Biochemist: Our target is a zinc ribbon domain-containing protein from Raoultibacter timonensis, possibly just one domain of it. The binder is a nanobody, and residue numbers simply count along each chain.

Target sequence: MTDLIMCQSCGMPLTDESRGTEADGSPSADYCSFCYQNGSFTQDLTMHEMLEINLQYIDQWNESIDTPMTVDEARAMLETVMPTWKRWQS

Starting nanobody: EVQLVESGGGLVQTGGSLRLSCTASGSTFRLYSMGWYRQVPGTQYELVAGISFIGLTRYEDSVKGRFTISRDNAKNTLYLQMNSLKPEDTGMYYCAGDSVFSDRLSWGQGTQVTVSS

Here is the predicted structure of the unmutated complex.
Amino acid sequence: MTDLIMCQSCGMPLTDESRGTEADGSPSADYCSFCYQNGSFTQDLTMHEMLEINLQYIDQWNESIDTPMTVDEARAMLETVMPTWKRWQS
Amino acid sequence: EVQLVESGGGLVQTGGSLRLSCTASGSTFRLYSMGWYRQVPGTQYELVAGISFIGLTRYEDSVKGRFTISRDNAKNTLYLQMNSLKPEDTGMYYCAGDSVFSDRLSWGQGTQVTVSS
């Protein structure tokens, strides 16, 4: 069965340590521990609020990428991608 | 359809370094979240290091400070710099990609890393 590589709420890559928990305590297939605990989301955020949180860290994230993104480029990519994540597909 | 090809594995002594590469073809690489999985003999696959399409990184605790994931979107290439290698790092290392338009991972064939004591 295919596991998704990133949190379907915030985009954090899902290692064993970063996974959230379902109501029965089992590891979440879809969400990280910052977003999801005990079968529910830890914060009541809109998609756009989560998007702005991601943009606050753009300089740190650009350190791992050959061609740094501007804030405008990162926003455009997130606006395209985030609606496809399971949390935001409603 | 994306195809992923790993390279850079090999035999190295404890304390040594290797740099793994994964080249993607046939798709829009910059929109993929990417990662390196490994299977140590007798264990499950585990995500060792991941990097999102915007550069957010995460590492398994056992490799933090020793491994560095990065990506070169111009070359459609994912890297894993592996320093201070230990025998426990021995395993098959797989490149994987998660398309923003698909809910299944694409996997490479793997590259063997063997760390001698």

How does the starting design sit?

Structural biologist: Mostly on its second loop, CDR2. There, binder Phe53 packs against target Met77, Leu78, Val81 and Trp85, while Ile54 reaches Trp61, Met69 and Leu78. Leu56 covers Met12, Pro13 and Trp61. On the other side, CDR3 meets the target's N-terminal strand: Asp98 hydrogen-bonds to the backbone of Ile5, and Leu105 packs on Thr2, Asp3 and Ile5. Ser33 in CDR1 touches Met6. There is some awkwardness too, since the binder's Glu46, Glu60, Asp61 and Asp72 lie near acidic target residues.

Biochemist: And how are the substitutions judged?

Structural biologist: Nothing here is measured in a laboratory: the structures are computed, and each effect is called from a prediction model's own confidence in the interface. The reference is always the best design so far.

Biochemist: Start in CDR2. Would you expect p.Ser52Gly with p.Gly55Asn to help this binder engage the target?

Structural biologist: No, the pair is predicted to hinder engagement severely, so the reference stays as it was. In the reference, Ser52 only grazes target Gly11 and Pro13, and Gly55 skims Trp61, Ser64 and Ile65. The model finds no reliable placement for the double variant, so its new contacts can't be read. Asn55 may crowd a spot where glycine just fits, but the pair doesn't separate the two effects.

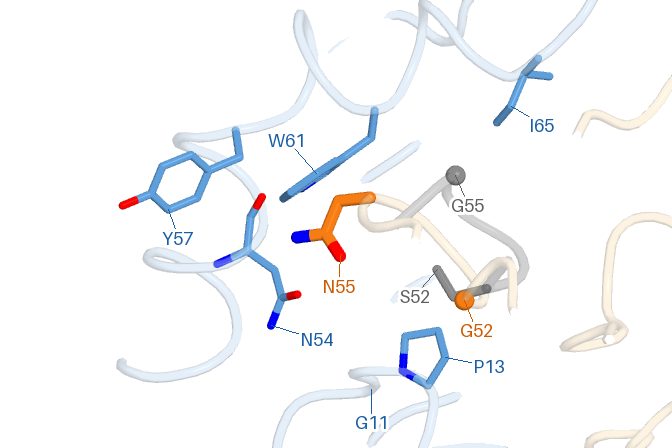
Close-up of p.Ser52Gly and p.Gly55Asn laid onto the earlier design's pose, with the old side chains gray, the new ones orange and target residues including Gly11, Pro13, Trp61 and Ile65 blue. Here and below, any dashes link polar atoms that lie close in one sampled model; the text counts only contacts that most of the models share.

Biochemist: Now CDR3. Is binding to the target preserved in the p.Asp98Trp variant?

Structural biologist: No, predicted binding is greatly reduced, and Asp98 stays. Its side chain hydrogen-bonds to the backbone of target Ile5 and packs against that residue. With tryptophan the modelled pose becomes unreliable. A plausible reason is that a large, mostly nonpolar ring is a poor substitute for a small charged group in a polar contact.

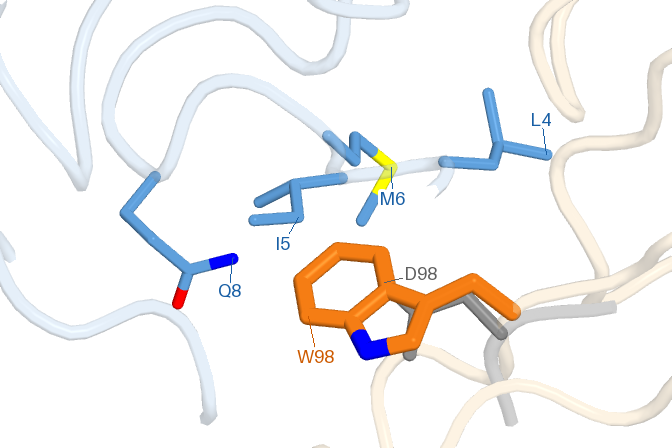
Close-up of p.Asp98Trp near target Leu4, Ile5, Met6 and Gln8.

Biochemist: Back to CDR2, with p.Gly55Ile on its own. Better, worse or a tie?

Structural biologist: Worse, and by a wide margin in the predictions. The reference keeps Gly55, which lightly touches target Trp61, Ser64 and Ile65. Again no trustworthy pose emerges. Isoleucine is greasy, as are some of its neighbors, so the likelier problem is size: there seems to be little room for a side chain here.

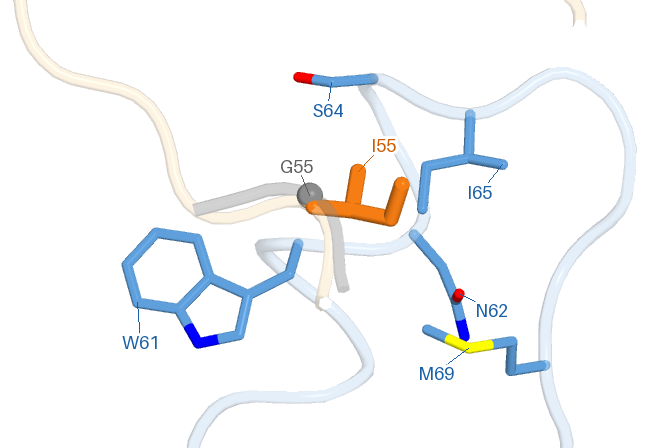
Close-up of p.Gly55Ile laid onto the earlier design's pose, near target Trp61, Ser64, Ile65 and Met69.

Biochemist: True or false: relative to the reference, p.Ser33Asn in CDR1 together with p.Leu56Ile in CDR2 would favor binding to the target.

Structural biologist: True, the predictions rank the pair better, and both substitutions carry forward. Asn33 still packs on target Met6, as Ser33 did. Ile56 keeps Pro13 and Trp61 but gives up Met12. Elsewhere, Ile54 gains Ala74, Phe101 gains Thr84, and Glu60 no longer sits close to like-charged Glu17. Against that, Asn73 loses its backbone hydrogen bond to Asp66, and Leu105 loses Asp3. The eased charge clash may contribute, but the contacts are mixed and neither substitution can claim the credit.

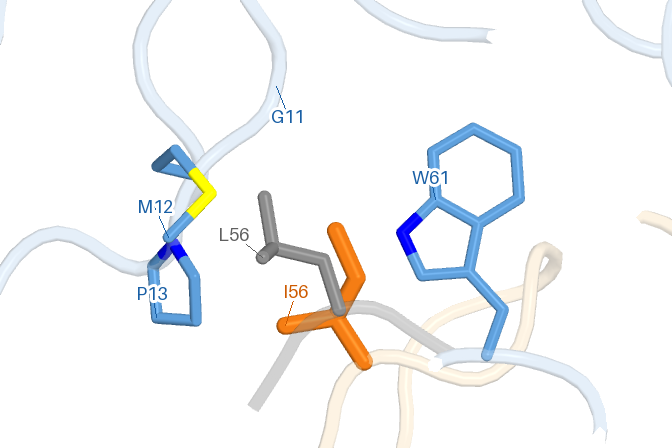
Close-up of p.Leu56Ile near target Gly11, Met12, Pro13 and Trp61.

Biochemist: With Asn33 and Ile56 in the reference, take p.Leu31Thr in CDR1. Does that variant bind the target less or more avidly?

Structural biologist: Less avidly, by prediction, so Leu31 remains. It only brushes target Val81, yet threonine keeps no steady contact at all, and neighboring Phe53 loses Leu78. Threonine is smaller and more polar, which probably suits this greasy edge less well.

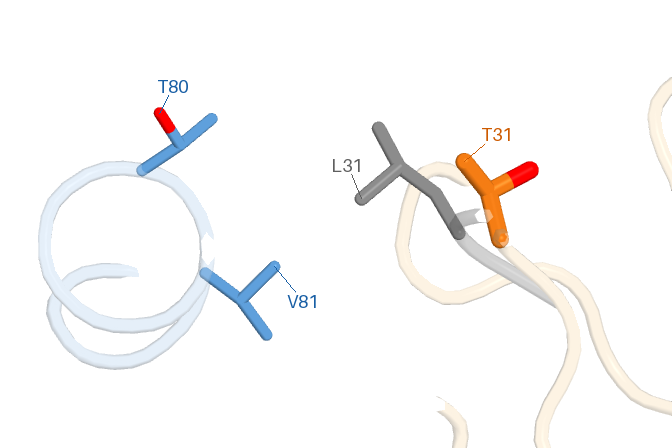
Close-up of p.Leu31Thr near target Thr80 and Val81.

Biochemist: Would you expect p.Phe53Asn in CDR2 plus p.Leu105Tyr in CDR3 to help the binder engage the target?

Structural biologist: No, the combination is expected to hinder engagement badly, and neither change is kept. Phe53 lies among target Met77, Leu78, Val81 and Trp85, whereas Leu105 now only skims Thr2 and Leu4. The model cannot settle the variant's pose. A small polar asparagine looks ill suited to that nonpolar pocket, though the share due to Tyr105 stays unknown.

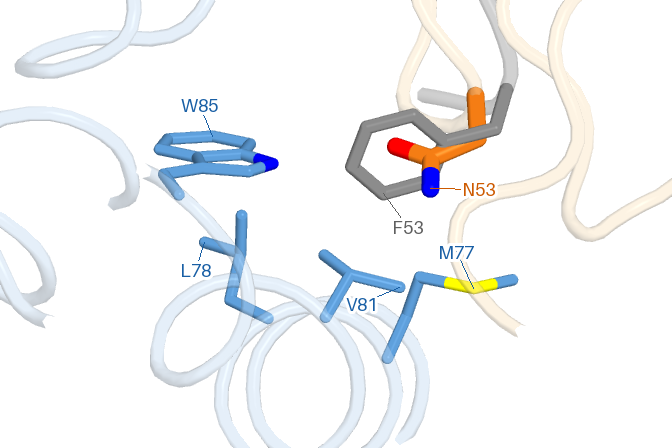
Close-up of p.Phe53Asn near target Met77, Leu78, Val81 and Trp85.

Biochemist: Then p.Phe53Pro alone. Is binding to the target preserved?

Structural biologist: No, it's sharply reduced in the predictions, and Phe53 stays in the reference. Proline merely grazes target Ile65, Met69 and Met77, leaving the phenylalanine's broad packing behind. Some contacts appear elsewhere: Leu31 reaches Met77, Ile56 reaches Met12 and Arg58 reaches Ser18. They evidently don't make up for the lost aromatic surface, which is the likely cause.

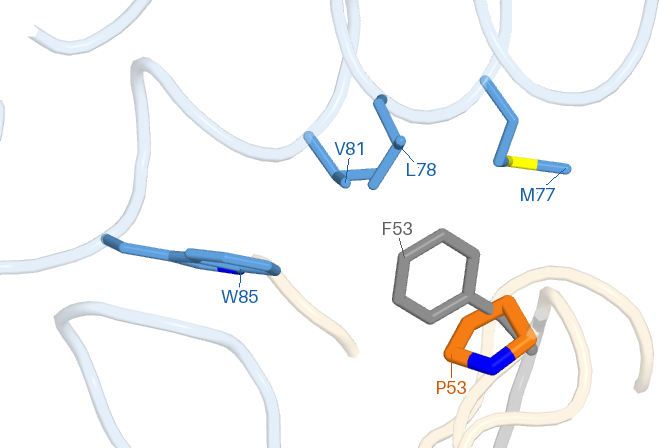
Close-up of p.Phe53Pro near target Met77, Leu78, Val81 and Trp85.

Biochemist: Next door, p.Ile54Phe. How would you tag it: better, worse or tie?

Structural biologist: Worse, again by a large predicted margin, so Ile54 is retained. Isoleucine packs on target Trp61, Met69, Ala74, Met77 and Leu78; phenylalanine holds only Trp61 and Leu78. Binder Glu46 and Glu60 also end up near like-charged Asp16 and Glu17. The bulkier ring probably fits this pocket less well, even though it is just as greasy.

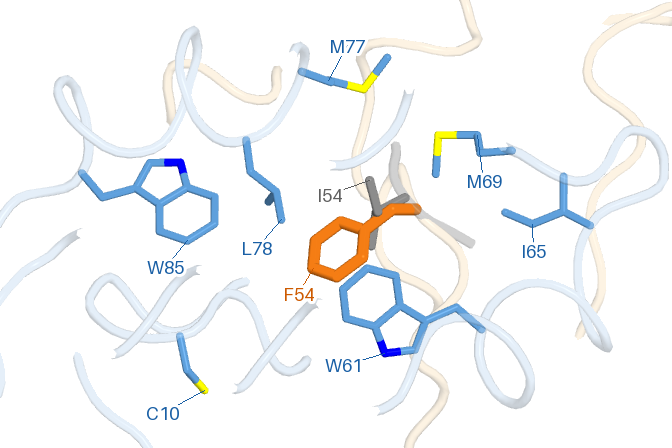
Close-up of p.Ile54Phe near target Trp61, Met69, Met77 and Leu78.

Biochemist: True or false: p.Ile51Phe with p.Arg58Leu, both in CDR2, would favor binding relative to the reference.

Structural biologist: False; the pair is predicted to disfavor binding strongly, and the reference is unchanged. Ile51 packs on target Ser64, and the Arg58 side chain hydrogen-bonds to the backbone of Asp3. No dependable pose comes out for the variant. Leucine cannot make that hydrogen bond, which may be part of the trouble, but the larger Phe51 could matter as much.

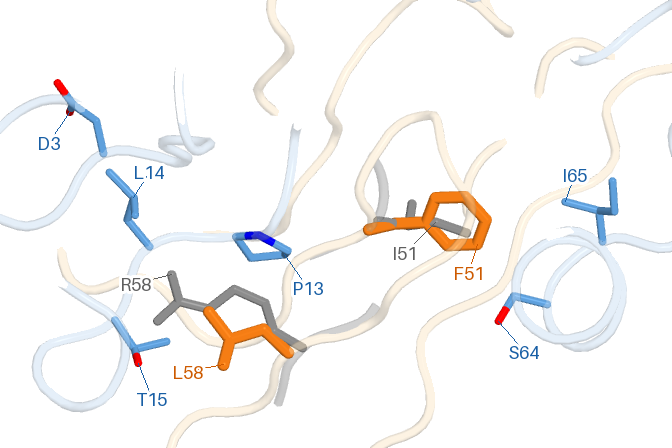
Close-up of p.Ile51Phe and p.Arg58Leu near target Asp3, Pro13, Thr15 and Ser64.

Biochemist: And p.Phe53Ser with p.Gly55Tyr: less or more avid than the reference?

Structural biologist: Far less avid, according to the model, so Phe53 and Gly55 both stay. Phe53 fills the space among target Met77, Leu78, Val81 and Trp85, and Gly55 lies lightly against Trp61, Ser64 and Ile65. The variant's placement is too uncertain to interpret. Serine offers little nonpolar surface and tyrosine adds much bulk; either could be harmful, and this design doesn't say which dominates.

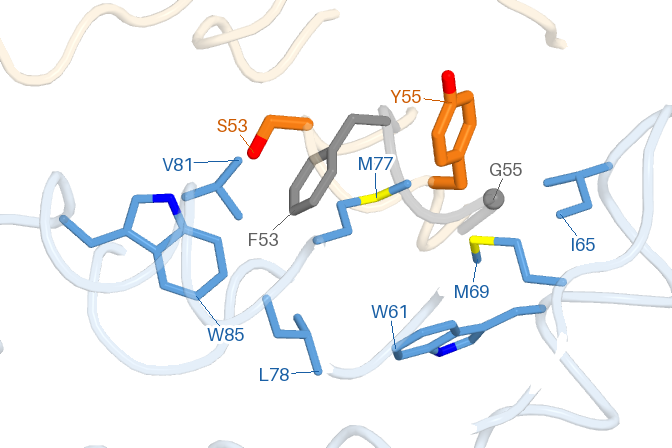
Close-up of p.Phe53Ser and p.Gly55Tyr near target Trp61, Ile65, Met77 and Val81.

Biochemist: Would you expect p.Arg58Lys to help engagement?

Structural biologist: No, it should hinder engagement, though the predicted loss is more moderate. Arg58 stays. Lysine packs on target Met12, Pro13 and Thr15, but the side-chain hydrogen bond to the Asp3 backbone disappears, and Ile54 loses Ala74. Since both residues are positively charged, the missing hydrogen bond is a likelier explanation than charge.

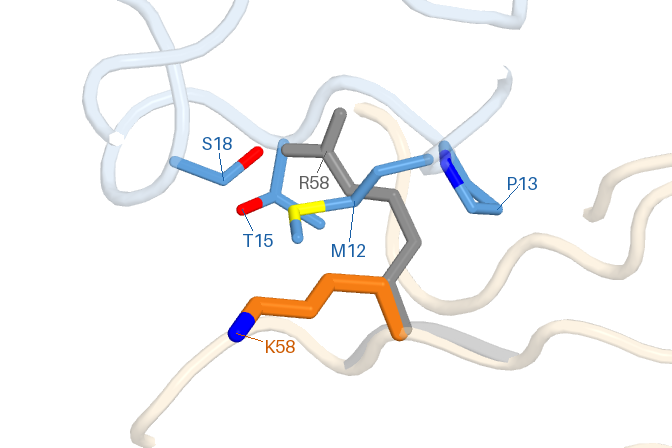
Close-up of p.Arg58Lys, with the old binder laid onto the new pose, near target Met12, Pro13, Thr15 and Ser18.

Biochemist: Is binding preserved with p.Asn33Asp in CDR1 and p.Asp98Arg in CDR3?

Structural biologist: Preserved and improved, by prediction, and both substitutions join the reference. Asp33 still packs on target Met6. Asp98 had come to only graze Thr2 and Leu4, whereas Arg98 hydrogen-bonds through its side chain to the Leu4 backbone. Tyr37 gains a similar bond to Leu4, Ile56 regains Met12, and Phe101 trades Thr84 for Val81. Phe53 loses Leu78 and Ile54 loses Ala74. The new polar contacts may outweigh those losses, but the two substitutions aren't tested apart.

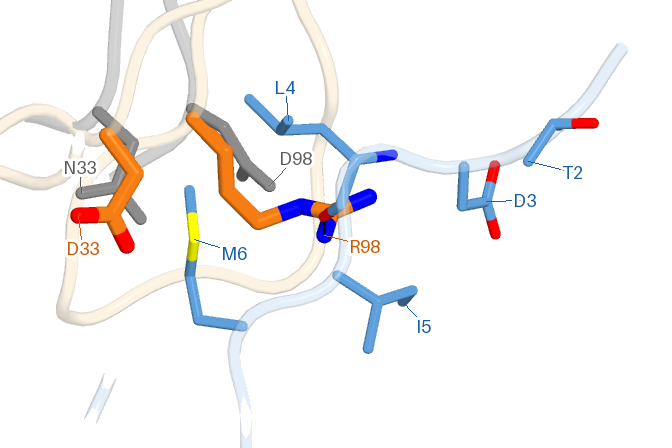
Close-up of p.Asn33Asp and p.Asp98Arg near target Thr2, Asp3, Leu4, Ile5 and Met6.

Biochemist: From that reference, p.Ile54Ala and p.Gly55Tyr. Better, worse or tie?

Structural biologist: Worse, with a large predicted drop, so neither is kept. Ile54 packs on target Met69 and Leu78, and Gly55 still brushes Trp61, Ser64 and Ile65. The model offers no firm pose. Alanine would supply less greasy surface while tyrosine adds bulk beside it, so both may hurt; their shares can't be told apart.

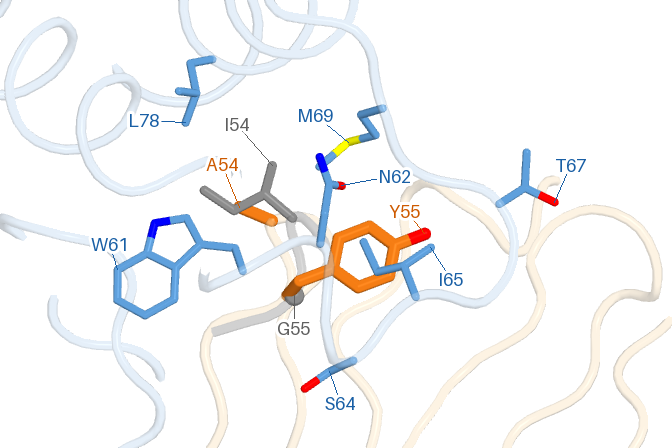
Close-up of p.Ile54Ala and p.Gly55Tyr laid onto the earlier design's pose, near target Trp61, Ile65, Met69 and Leu78.

Biochemist: True or false: p.Leu105Gln in CDR3 would favor binding to the target.

Structural biologist: True, it's predicted to be better, and Gln105 is carried forward. Leucine packs only on target Leu4. Glutamine keeps that contact, adds Asp3, and hydrogen-bonds through its side chain to the backbones of Thr2 and Leu4. As the only substitution here, it gets the credit, and the likely reason is that a polar side chain can use the strand's exposed backbone.

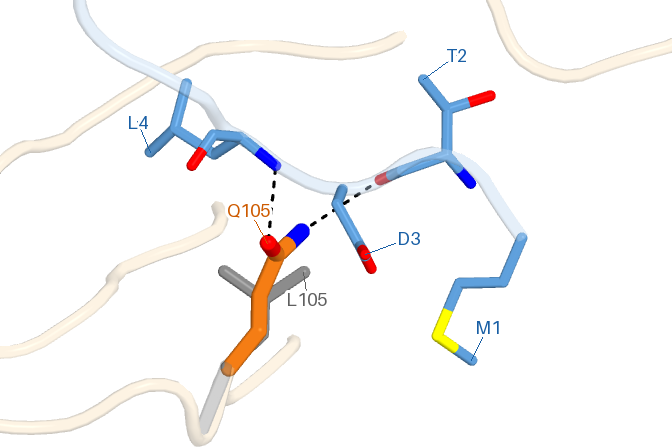
Close-up of p.Leu105Gln near target Met1, Thr2, Asp3 and Leu4.

Biochemist: Now p.Asp33Gly in CDR1 with p.Ile51Phe in CDR2. Less or more avid than the reference?

Structural biologist: Much less avid, in the predictions, so Asp33 and Ile51 remain. Asp33 packs on target Met6 and Ile51 on Ser64. The variant has no pose worth reading. Glycine removes one side chain and phenylalanine enlarges another, so lost contact and crowding are both possible causes.

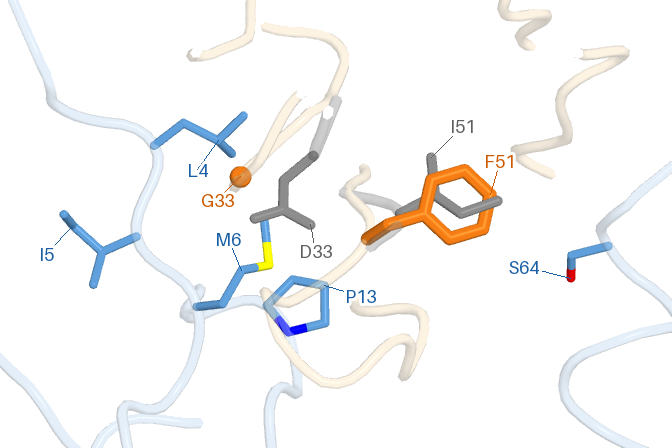
Close-up of p.Asp33Gly and p.Ile51Phe laid onto the earlier design's pose, near target Leu4, Met6, Pro13 and Ser64.

Biochemist: Would p.Gly55Asn, this time with p.Phe101Val in CDR3, be expected to help?

Structural biologist: No, it should hinder engagement severely, and the reference holds. Gly55 skims target Trp61, Ser64 and Ile65, while Phe101 packs on Thr80 and Val81. The modelled pose is unreliable once more. Added bulk at position 55 is a reasonable suspect, but the smaller Val101 may also cost packing.

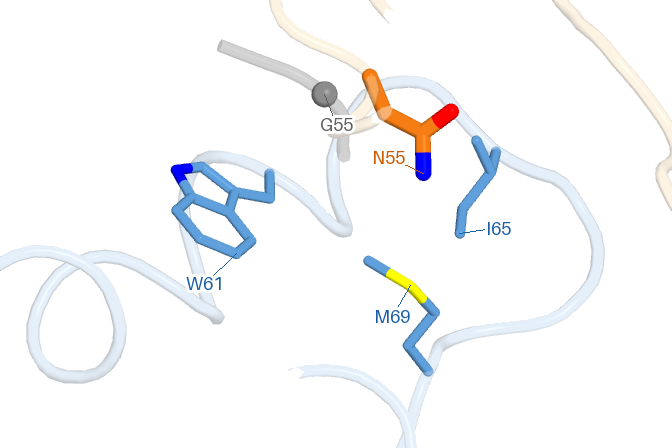
Close-up of p.Gly55Asn near target Trp61, Ile65 and Met69.

Biochemist: And p.Ala96Tyr in CDR3: is binding to the target preserved?

Structural biologist: No, it's predicted to be greatly reduced, so Ala96 stays. Tyr96 does pack on target Leu4, which alanine barely meets, and Ile54 gains Trp61. But Gln105 loses its packing on Asp3 and Leu4, along with its hydrogen bond to the Leu4 backbone. The large ring probably displaces Gln105 from the strand.

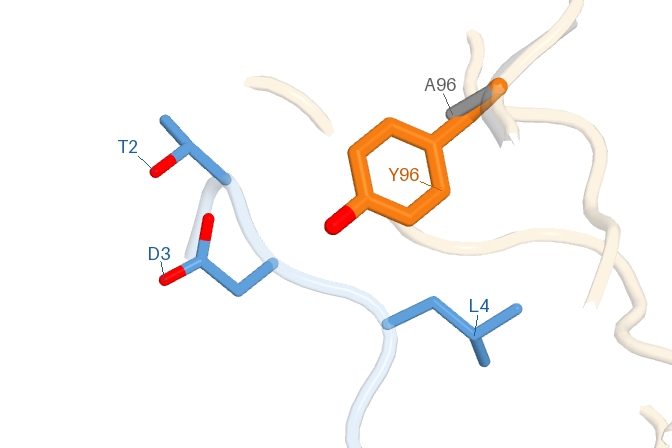
Close-up of p.Ala96Tyr near target Thr2, Asp3 and Leu4.

Biochemist: So which design finishes as the overall best?

Structural biologist: The one carrying p.Ser33Asp, p.Leu56Ile, p.Asp98Arg and p.Leu105Gln relative to the start. It is predicted to be far better than the starting design, with a confident modelled interface.

Final nanobody: EVQLVESGGGLVQTGGSLRLSCTASGSTFRLYDMGWYRQVPGTQYELVAGISFIGITRYEDSVKGRFTISRDNAKNTLYLQMNSLKPEDTGMYYCAGRSVFSDRQSWGQGTQVTVSS

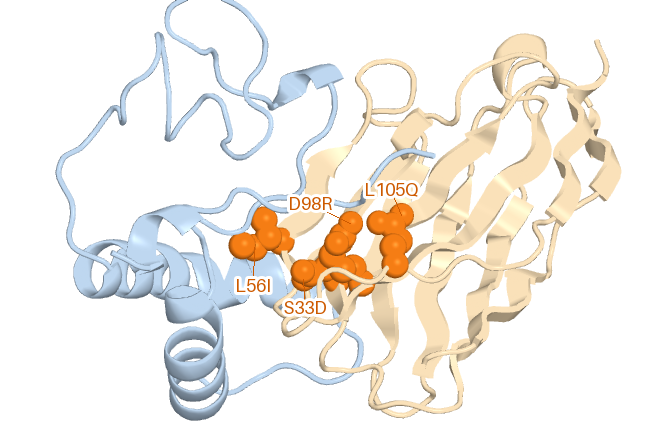
The whole final complex, with the target pale blue, the binder pale orange and the side chains that differ from the start shown as orange spheres.

Biochemist: What does this target want from a binder, then?

Structural biologist: The predictions favor two kinds of surface. The first is a greasy CDR2. Position 53 wants a broad aromatic: phenylalanine packs on target Met77 and Val81, proline alone fails, and asparagine and serine fail in pairs. Position 54 wants isoleucine against Met69 and Leu78; phenylalanine alone does much worse, and alanine fails alongside another change. Isoleucine also serves at 51 and 56, though those positions were only varied in pairs. Leu31 is preferred to threonine at the edge.

The second is a polar CDR3 facing the target's N-terminal strand. Gln105 clearly improves on leucine by hydrogen-bonding to the strand's backbone. Arg98 does so too, and in the final model it also forms a salt bridge with Asp3, although its benefit was seen only together with Asp33. Tryptophan at 98 is disfavored.

Biochemist: And what should a designer avoid?

Structural biologist: Bulk where the fit is tight. Gly55 tolerates nothing tried: isoleucine fails alone, and asparagine and tyrosine fail in pairs. Ala96 should stay small, so that Gln105 keeps its place. Keep Arg58 as well: lysine is predicted to be worse, and leucine fails in a pair, even though the final model shows arginine packing on Met12, Pro13 and Ser18 rather than bonding to Asp3. Finally, be wary of adding acidic residues near the target's Glu17 and Asp66, where the binder's Asp61 and Asp72 already face like charge. That last point is general chemistry, not something these designs tested.